Student: The target is a polymerase nucleotidyl transferase domain-containing protein from Chloroflexota: MLASLFSSRVRAKVLAAFFLSPGEKHNAWELSQSLTENYSAVWKELARLERLGILTSEQRGNSKDFQVNHNCSIAHELRSIVLKTGGVGMALKSKLQEMNGVKEAFVYGSYASGEADERSDLDVMVIGEVDLGQLAPVISGLEKELNRPINYVIYSEDEWKKKAASRDPFWENVTGAPKIMLIGGEHAL

The starting minibinder is: MIRVRDESGEYRDYTIEEFRELVENPEPGLTPELDPSAFDMSTRAGRREYFRLYSRAHQAGYEII

The predicted pose of the binder on its target:
């Protein structure tokens, strides 16, 4: 049953948009643009989720704004499902994109290799001109939101290139295993 | 055992527990060698310990080789 909740690409994207940031309001046009999905498909999913009591709406002029129904008895469970089925990467990406100086970022370790459970650490690499003072508060907020420890490492592009050239053991263990690209690279989320 | 080089180029071996203490109470001028072979990289628990300790040592300001 749980695997079939996200059988639709549009449904999965709509649920993620609401449950990764539960206080935000969205309308169908905005979502169709931001998700790169057909307007009619997005509207149908919004209407369906409202009928189920998962979303609520209010009319604003000629548009209808939707948000999470905080009286929905399974709202917390739906958020947990979204986070565990791939929403973690989108939450990380969203916050890291707001920062200056990030050239590349990815998840590695057990989460990226598919070995994680709900309590597993997230291992995050940040490459660019970002210092610890800038990143630490962002990560601390994400740890609370995602209810998991986040281990992070920061390197400049030159530092990471030097580790590649020397075939540093950490570099080998990170690059020799699956990664979830968040920022940069050809397959970023 | 985790091998740590000091400013004079001399090495000292630390157990994983001793190295955790060194990360929590950082000393200047040390360069740890966090070799994956000191961990059981064949298990999820060993890989988790390696990556977690690596990130904490990095955040403590150590240059890791």
């Amino acid at each position: 049953m749980l695997a079939s909740l996200f059988s639709s690409r549009v449904r999965a994207k709509v649920l993620a948009a609401f449950f990764l940031s539960p206080g935000e309001k969205h309308n169908a046009w905005e979502l169709s643009q931001s998700l790169t999905e057909n307007y009619s498909a997005v509207w149908k999913e919004l209407a369906r989720l409202e009928r189920l009591g998962i979303l609520t709406s209010e009319q604003r002029g000629n548009s209808k704004d939707f948000q999470v129904n905080h009286n929905c008895s399974i709202a917390h469970e739906l958020r947990s499902i979204v986070l565990k089925t791939g929403g973690v990467g989108m939450a990380l990406k969203s916050k890291l994109q707001e920062m200056n100086g990030v050239k590349e970022a990815f998840v590695y370790g057990s989460y990226a290799s598919g070995e994680a459970d709900e309590r597993s650490d997230l291992d995050v690499m940040v490459i660019g001109e970002v210092d610890l003072g800038q990143l630490a508060p962002v990560i601390s907020g994400l740890e609370k939101e995602l209810n998991r420890p986040i281990n992070y490492v920061i390197y400049s592009e030159d530092e990471w290139k030097k580790k590649a050239a020397s075939r540093d053991p950490f570099w080998e263990n990170v690059t020799g295993a699956p990664k979830i690209m968040l920022i940069g690279g050809e397959h970023a989320l | 055992m985790i091998r740590v080089r000091d400013e004079s180029g001399e090495y000292r071996d630390y157990t994983i527990e001793e190295f955790r203490e060194l990360v929590e109470n950082p000393e200047p001028g040390l360069t740890p060698e966090l070799d994956p072979s000191a961990f059981d990289m064949s298990t999820r628990a060993g890989r988790r310990e390696y990556f977690r300790l690596y990130s904490r040592a990095h955040q403590a300001g150590y240059e890791i080789i």

How does it sit?

Tutor: All structures and outcomes here are model predictions, so experiments might show something different. Residues numbered up to 65 are the binder's, and those above 100 are the target's.

The binder's second helix supplies most contacts. R44 and R47 meet the target's E115, and R48 pairs with D121. F51 nestles against Y108, G109, F170 and N173, while Y50 and Y54 also touch F170. S55, H58 and Q59 follow the target strand from N151 to Y155. From the binder's loops, P36 reaches P169 and the I64 backbone hydrogen-bonds to K163.

Student: The first round changes T to R at position 31, in a strand, and D to H at position 35, in a loop. Neither original residue has a steady target contact. What happens?

Tutor: The pair scores above the start and becomes the baseline. H35 rests on P169, R31 finds no lasting partner, and S55 gains a hydrogen bond to the Y152 backbone. Ring packing against proline may help, though neither mutation is tested alone.

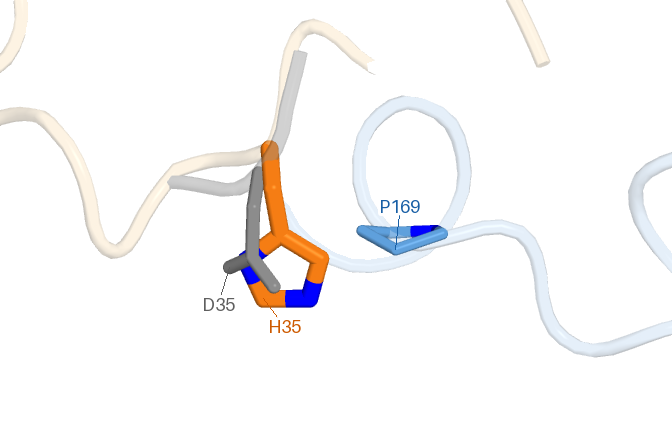
D to H at position 35 beside P169, with the old side chain gray, the new one orange and the target blue. These views use one predicted model apiece and draw its polar contacts as dashes; some don't hold up in repeat predictions, and the text doesn't count them.

Student: What about T to S at position 43, R to E at position 44 and F to Y at position 51?

Tutor: Loop residue T43 has no steady partner, R44 engages E115, D117 and S120 in this baseline, and F51 occupies its pocket by Y108 and F170. The combination is predicted to be neutral, so the baseline stays. E44 touches S110, while Y51 keeps the pocket contacts, reaches D123 and hydrogen-bonds to N173. Another aromatic ring seems acceptable, although gains and losses could cancel.

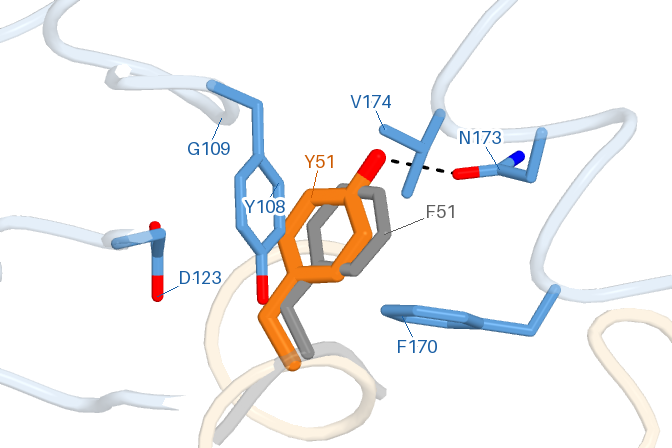
F to Y at position 51, among the target's Y108, D123, F170 and N173.

Student: And F to T at position 51 alone, replacing the ring that meets Y108, G109, F170 and N173?

Tutor: That is predicted to diminish binding greatly. T51 retains only Y108, and R44, Y54 and S55 lose contacts too. Threonine is probably too small to fill the pocket.

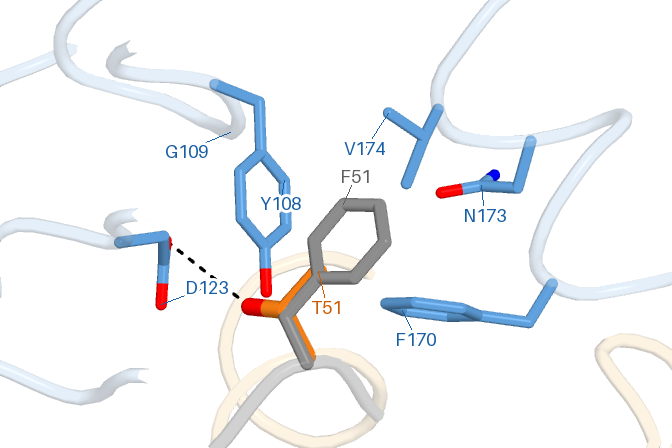
F to T at position 51, with the target's Y108, G109, F170 and N173.

Student: Next come Y to I at position 50 and F to L at position 51, where both rings lean on F170.

Tutor: This variant scores far below the baseline. It cannot be placed reliably on the target, so its contacts are unknown. Hydrophobic character alone may not substitute for those broad rings.

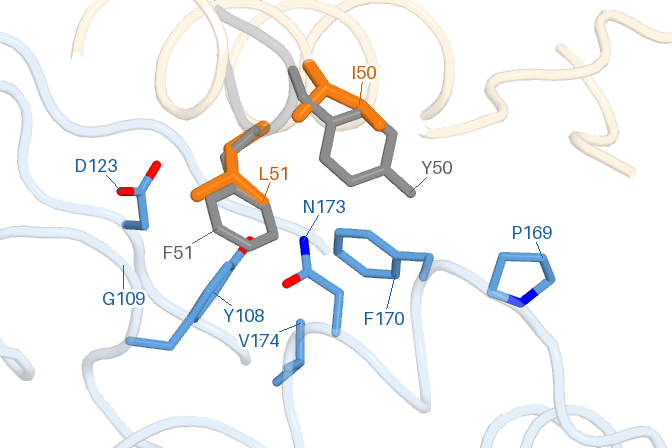
Y to I at position 50 and F to L at position 51, near the target's Y108 and F170.

Student: Suppose F to L at position 51 comes with Q to M at position 59?

Tutor: F51 fills the pocket, and Q59 lies against Y152, hydrogen-bonding to its backbone. The variant is less likely to bind, by the model. L51 keeps Y108 and F170 but loses G109 and N173. M59 touches N151 and Y152 without that hydrogen bond. Either loss could outweigh the contacts that Y50 and H58 gain.

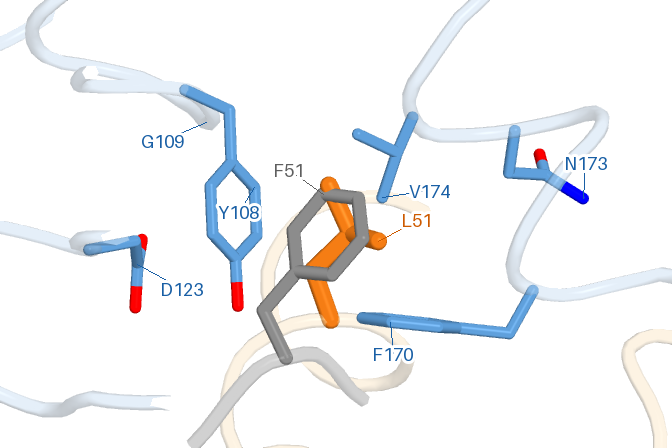
F to L at position 51, amid the target's Y108, G109, F170 and N173.

Student: What does R to P at position 44 do? The arginine hydrogen-bonds to S120 and the E115 backbone, and forms a salt bridge with D117.

Tutor: It is predicted to be harmless but no improvement, and is not kept. P44 simply rests against E115, suggesting that the arginine's polar bonds add little overall.

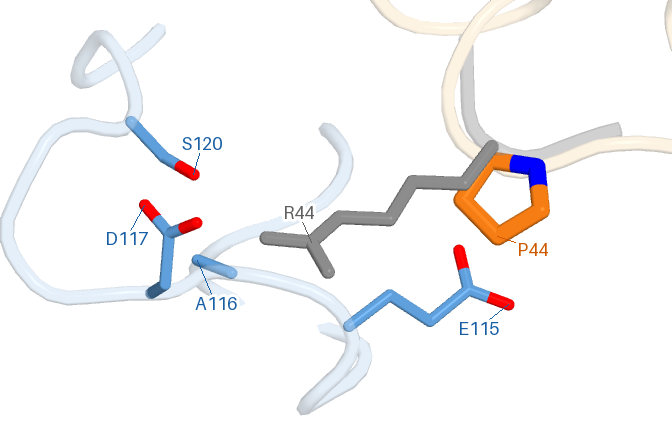
R to P at position 44, beside the target's E115, D117 and S120.

Student: How about F to E at position 51, in the pocket by Y108 and F170?

Tutor: The mutation is predicted to be strongly deleterious. The ring's packing disappears, and E51 sits near the similarly negative D123, so repulsion probably compounds the loss.

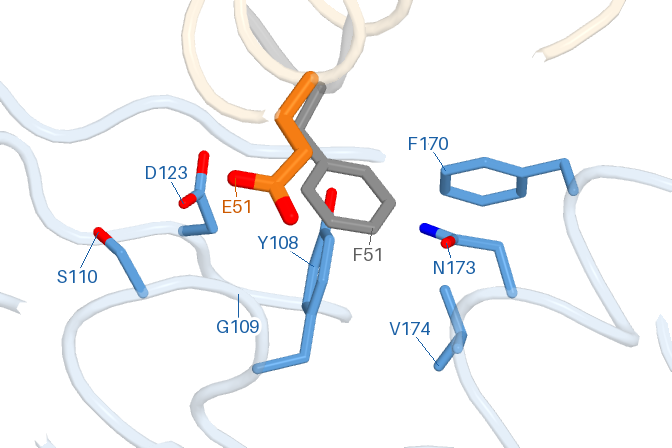
F to E at position 51, with the target's Y108, D123 and F170.

Student: Now take M to L at position 41 and H to W at position 58.

Tutor: Loop residue M41 touches N173, while H58 contacts V153 and Y155 and hydrogen-bonds to the I154 backbone. Together the mutations are predicted to diminish binding. L41 only grazes N173, and W58 spreads from Y152 to Y155 without the hydrogen bond. Wider packing may not repay that bond, though position 41 could share the blame.

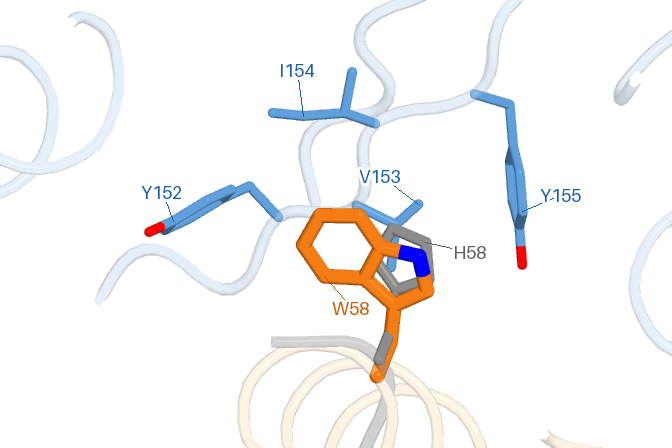
H to W at position 58, along the target's Y152 to Y155.

Student: What of R to K at position 52 and Q to F at position 59? R52 pairs with D121, and Q59 bonds to the Y152 backbone.

Tutor: The design is much less likely to bind, by the model. K52 touches N151 and F59 meets L132 and Y152, but the salt bridge and hydrogen bond are gone. Losing either or both may explain it.

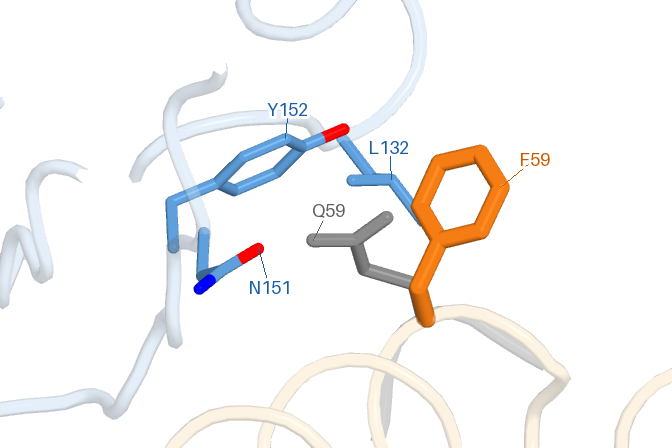
Q to F at position 59, near the target's L132, N151 and Y152.

Student: And F to A at position 51, where the ring spans Y108, G109, F170 and N173?

Tutor: Alanine scores far below the baseline. Its methyl group merely brushes D123 and N151, presumably leaving the pocket mostly empty.

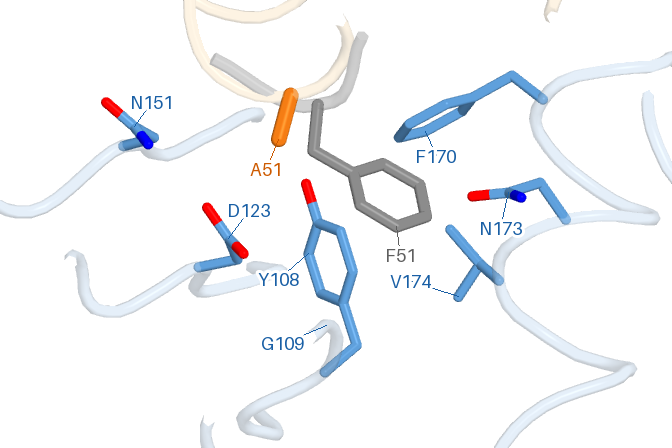
F to A at position 51, among the target's Y108, D123, N151 and F170.

Student: Another round combines M to S at position 41, H to D at position 58 and Q to Y at position 59.

Tutor: M41 lies against N173, and the other two bond to the target strand's backbone. This set is predicted to be very harmful. No dependable bound arrangement emerges, so a disrupted hold on the strand is only a guess.

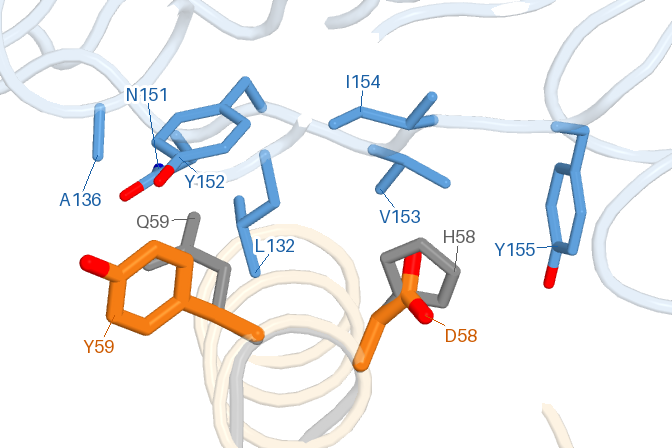
H to D at position 58 and Q to Y at position 59, overlaid on the baseline pose by the target's Y152 and I154.

Student: What follows from R to W at position 44, Y to I at position 54 and Q to W at position 59?

Tutor: R44 engages the E115 loop, Q59 holds Y152, and Y54 touches V153 and F170 while hydrogen-bonding to Y155. The trio is predicted to diminish binding sharply. Its placement is uncertain, so contacts cannot explain this, though isoleucine lacks both the ring and the hydroxyl that Y54 uses.

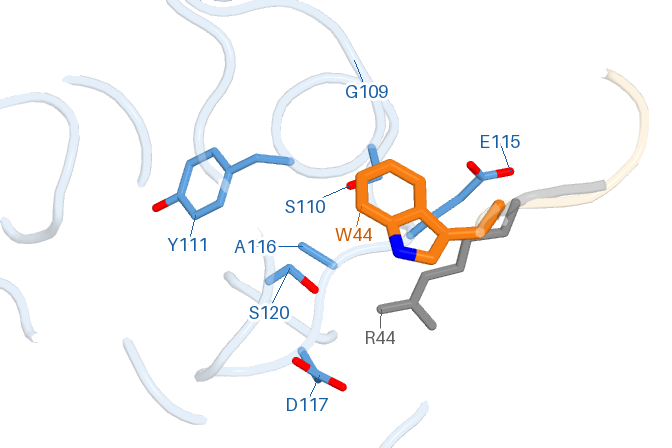
R to W at position 44, superimposed on the baseline pose near the target's E115, D117 and S120.

Student: Consider P to L at position 36, which touches P169, and Q to I at position 59, which bonds to Y152.

Tutor: These score below the baseline. Both new residues keep those neighbors, but I59 lacks the hydrogen bond, H35 leaves P169 and R44 loses D117. The missing bond to Y152 is one plausible cause.

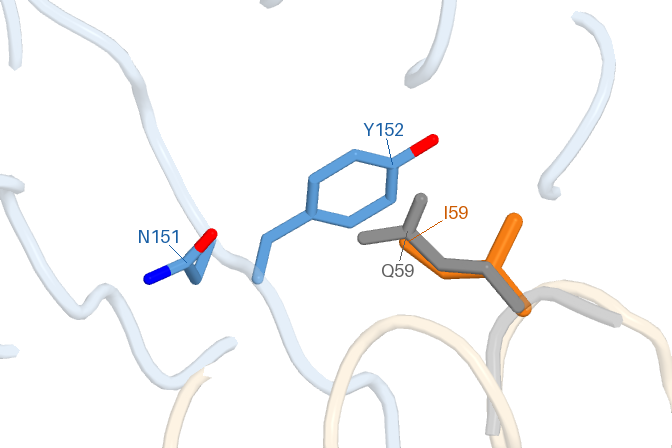
Q to I at position 59, beside the target's N151 and Y152.

Student: And H to Q at position 58, where histidine meets V153, Y155 and the I154 backbone?

Tutor: This is predicted to boost binding and joins the baseline. Q58 keeps the backbone hydrogen bond and lies against V153 and I154, while Y54 gains packing with Y155. The flexible amide may preserve the bond while letting Y54 settle closer.

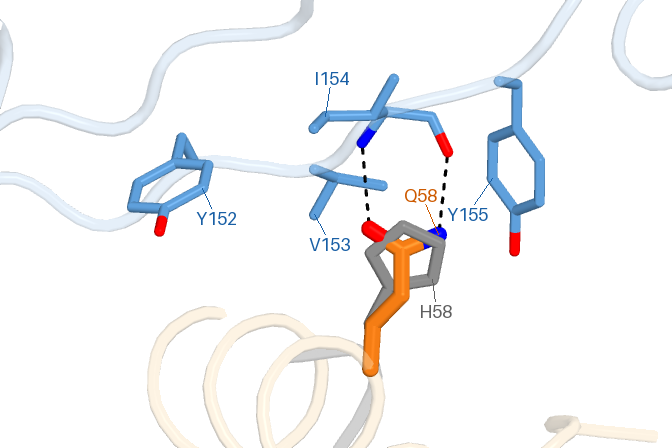
H to Q at position 58, with the target's V153, I154 and Y155.

Student: What about R to I at position 44, Y to R at position 50 and Y to Q at position 54?

Tutor: R44 meets the E115 loop, both tyrosines touch F170, and Y54 also reaches V153 and Y155. By the model, the variant is far less likely to bind. It has no trustworthy pose to inspect, but removing both rings from F170 is a plausible cause.

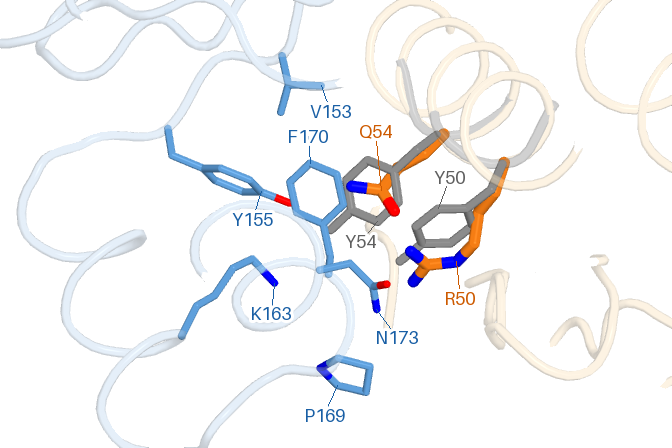
Y to R at position 50 and Y to Q at position 54, laid onto the baseline pose by the target's Y155 and F170.

Student: Then take Y to W at position 11, I to V at position 16 and R to P at position 44.

Tutor: Y11, in the second strand, and I16, in the first helix, have no steady target contacts, while R44 engages E115, D117 and S120. The combination is predicted to be beneficial and is kept. W11 and V16 stay off the interface, P44 just skims E115, and R48 loses its salt bridge to D121. The contacts don't explain the gain, which might come from the binder's own fold.

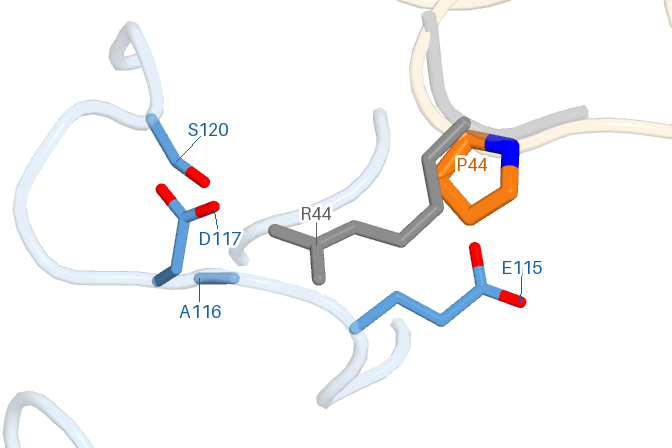
R to P at position 44, near the target's E115, D117 and S120.

Student: Which design comes out best overall?

Tutor: That one, which carries W11, V16, R31, H35, P44 and Q58 and scores far above the start, with a confidently modelled interface: MIRVRDESGEWRDYTVEEFRELVENPEPGLRPELHPSAFDMSTPAGRREYFRLYSRAQQAGYEII

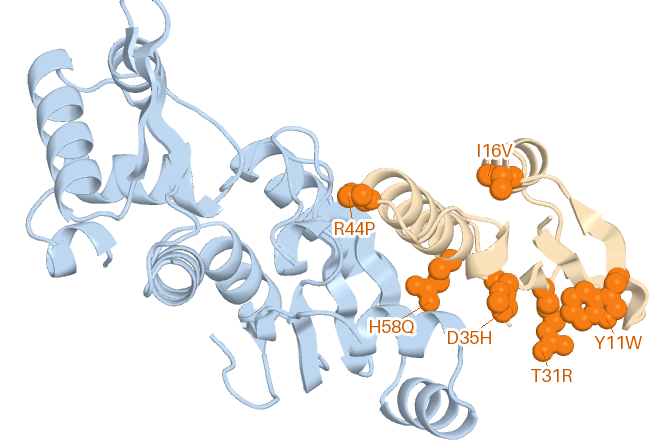
The final complex, with the target pale blue, the binder pale orange and side chains that differ from the start as orange spheres.

Student: So what does this target want from a binder?

Tutor: The predictions favor an aromatic ring at position 51, against the target's Y108, G109, F170 and N173, and disfavor small or acidic residues there. They also favor side chains that hydrogen-bond to the target strand's backbone, with glutamine preferred over histidine at 58. Keeping Q59, and the Y50 and Y54 rings on F170, looks wise, although those are only ever changed alongside other positions. H35 and P36 may add useful packing on P169, while position 44 can do without arginine. Avoid stripping the central rings or trading the strand's hydrogen bonds for hydrophobic bulk.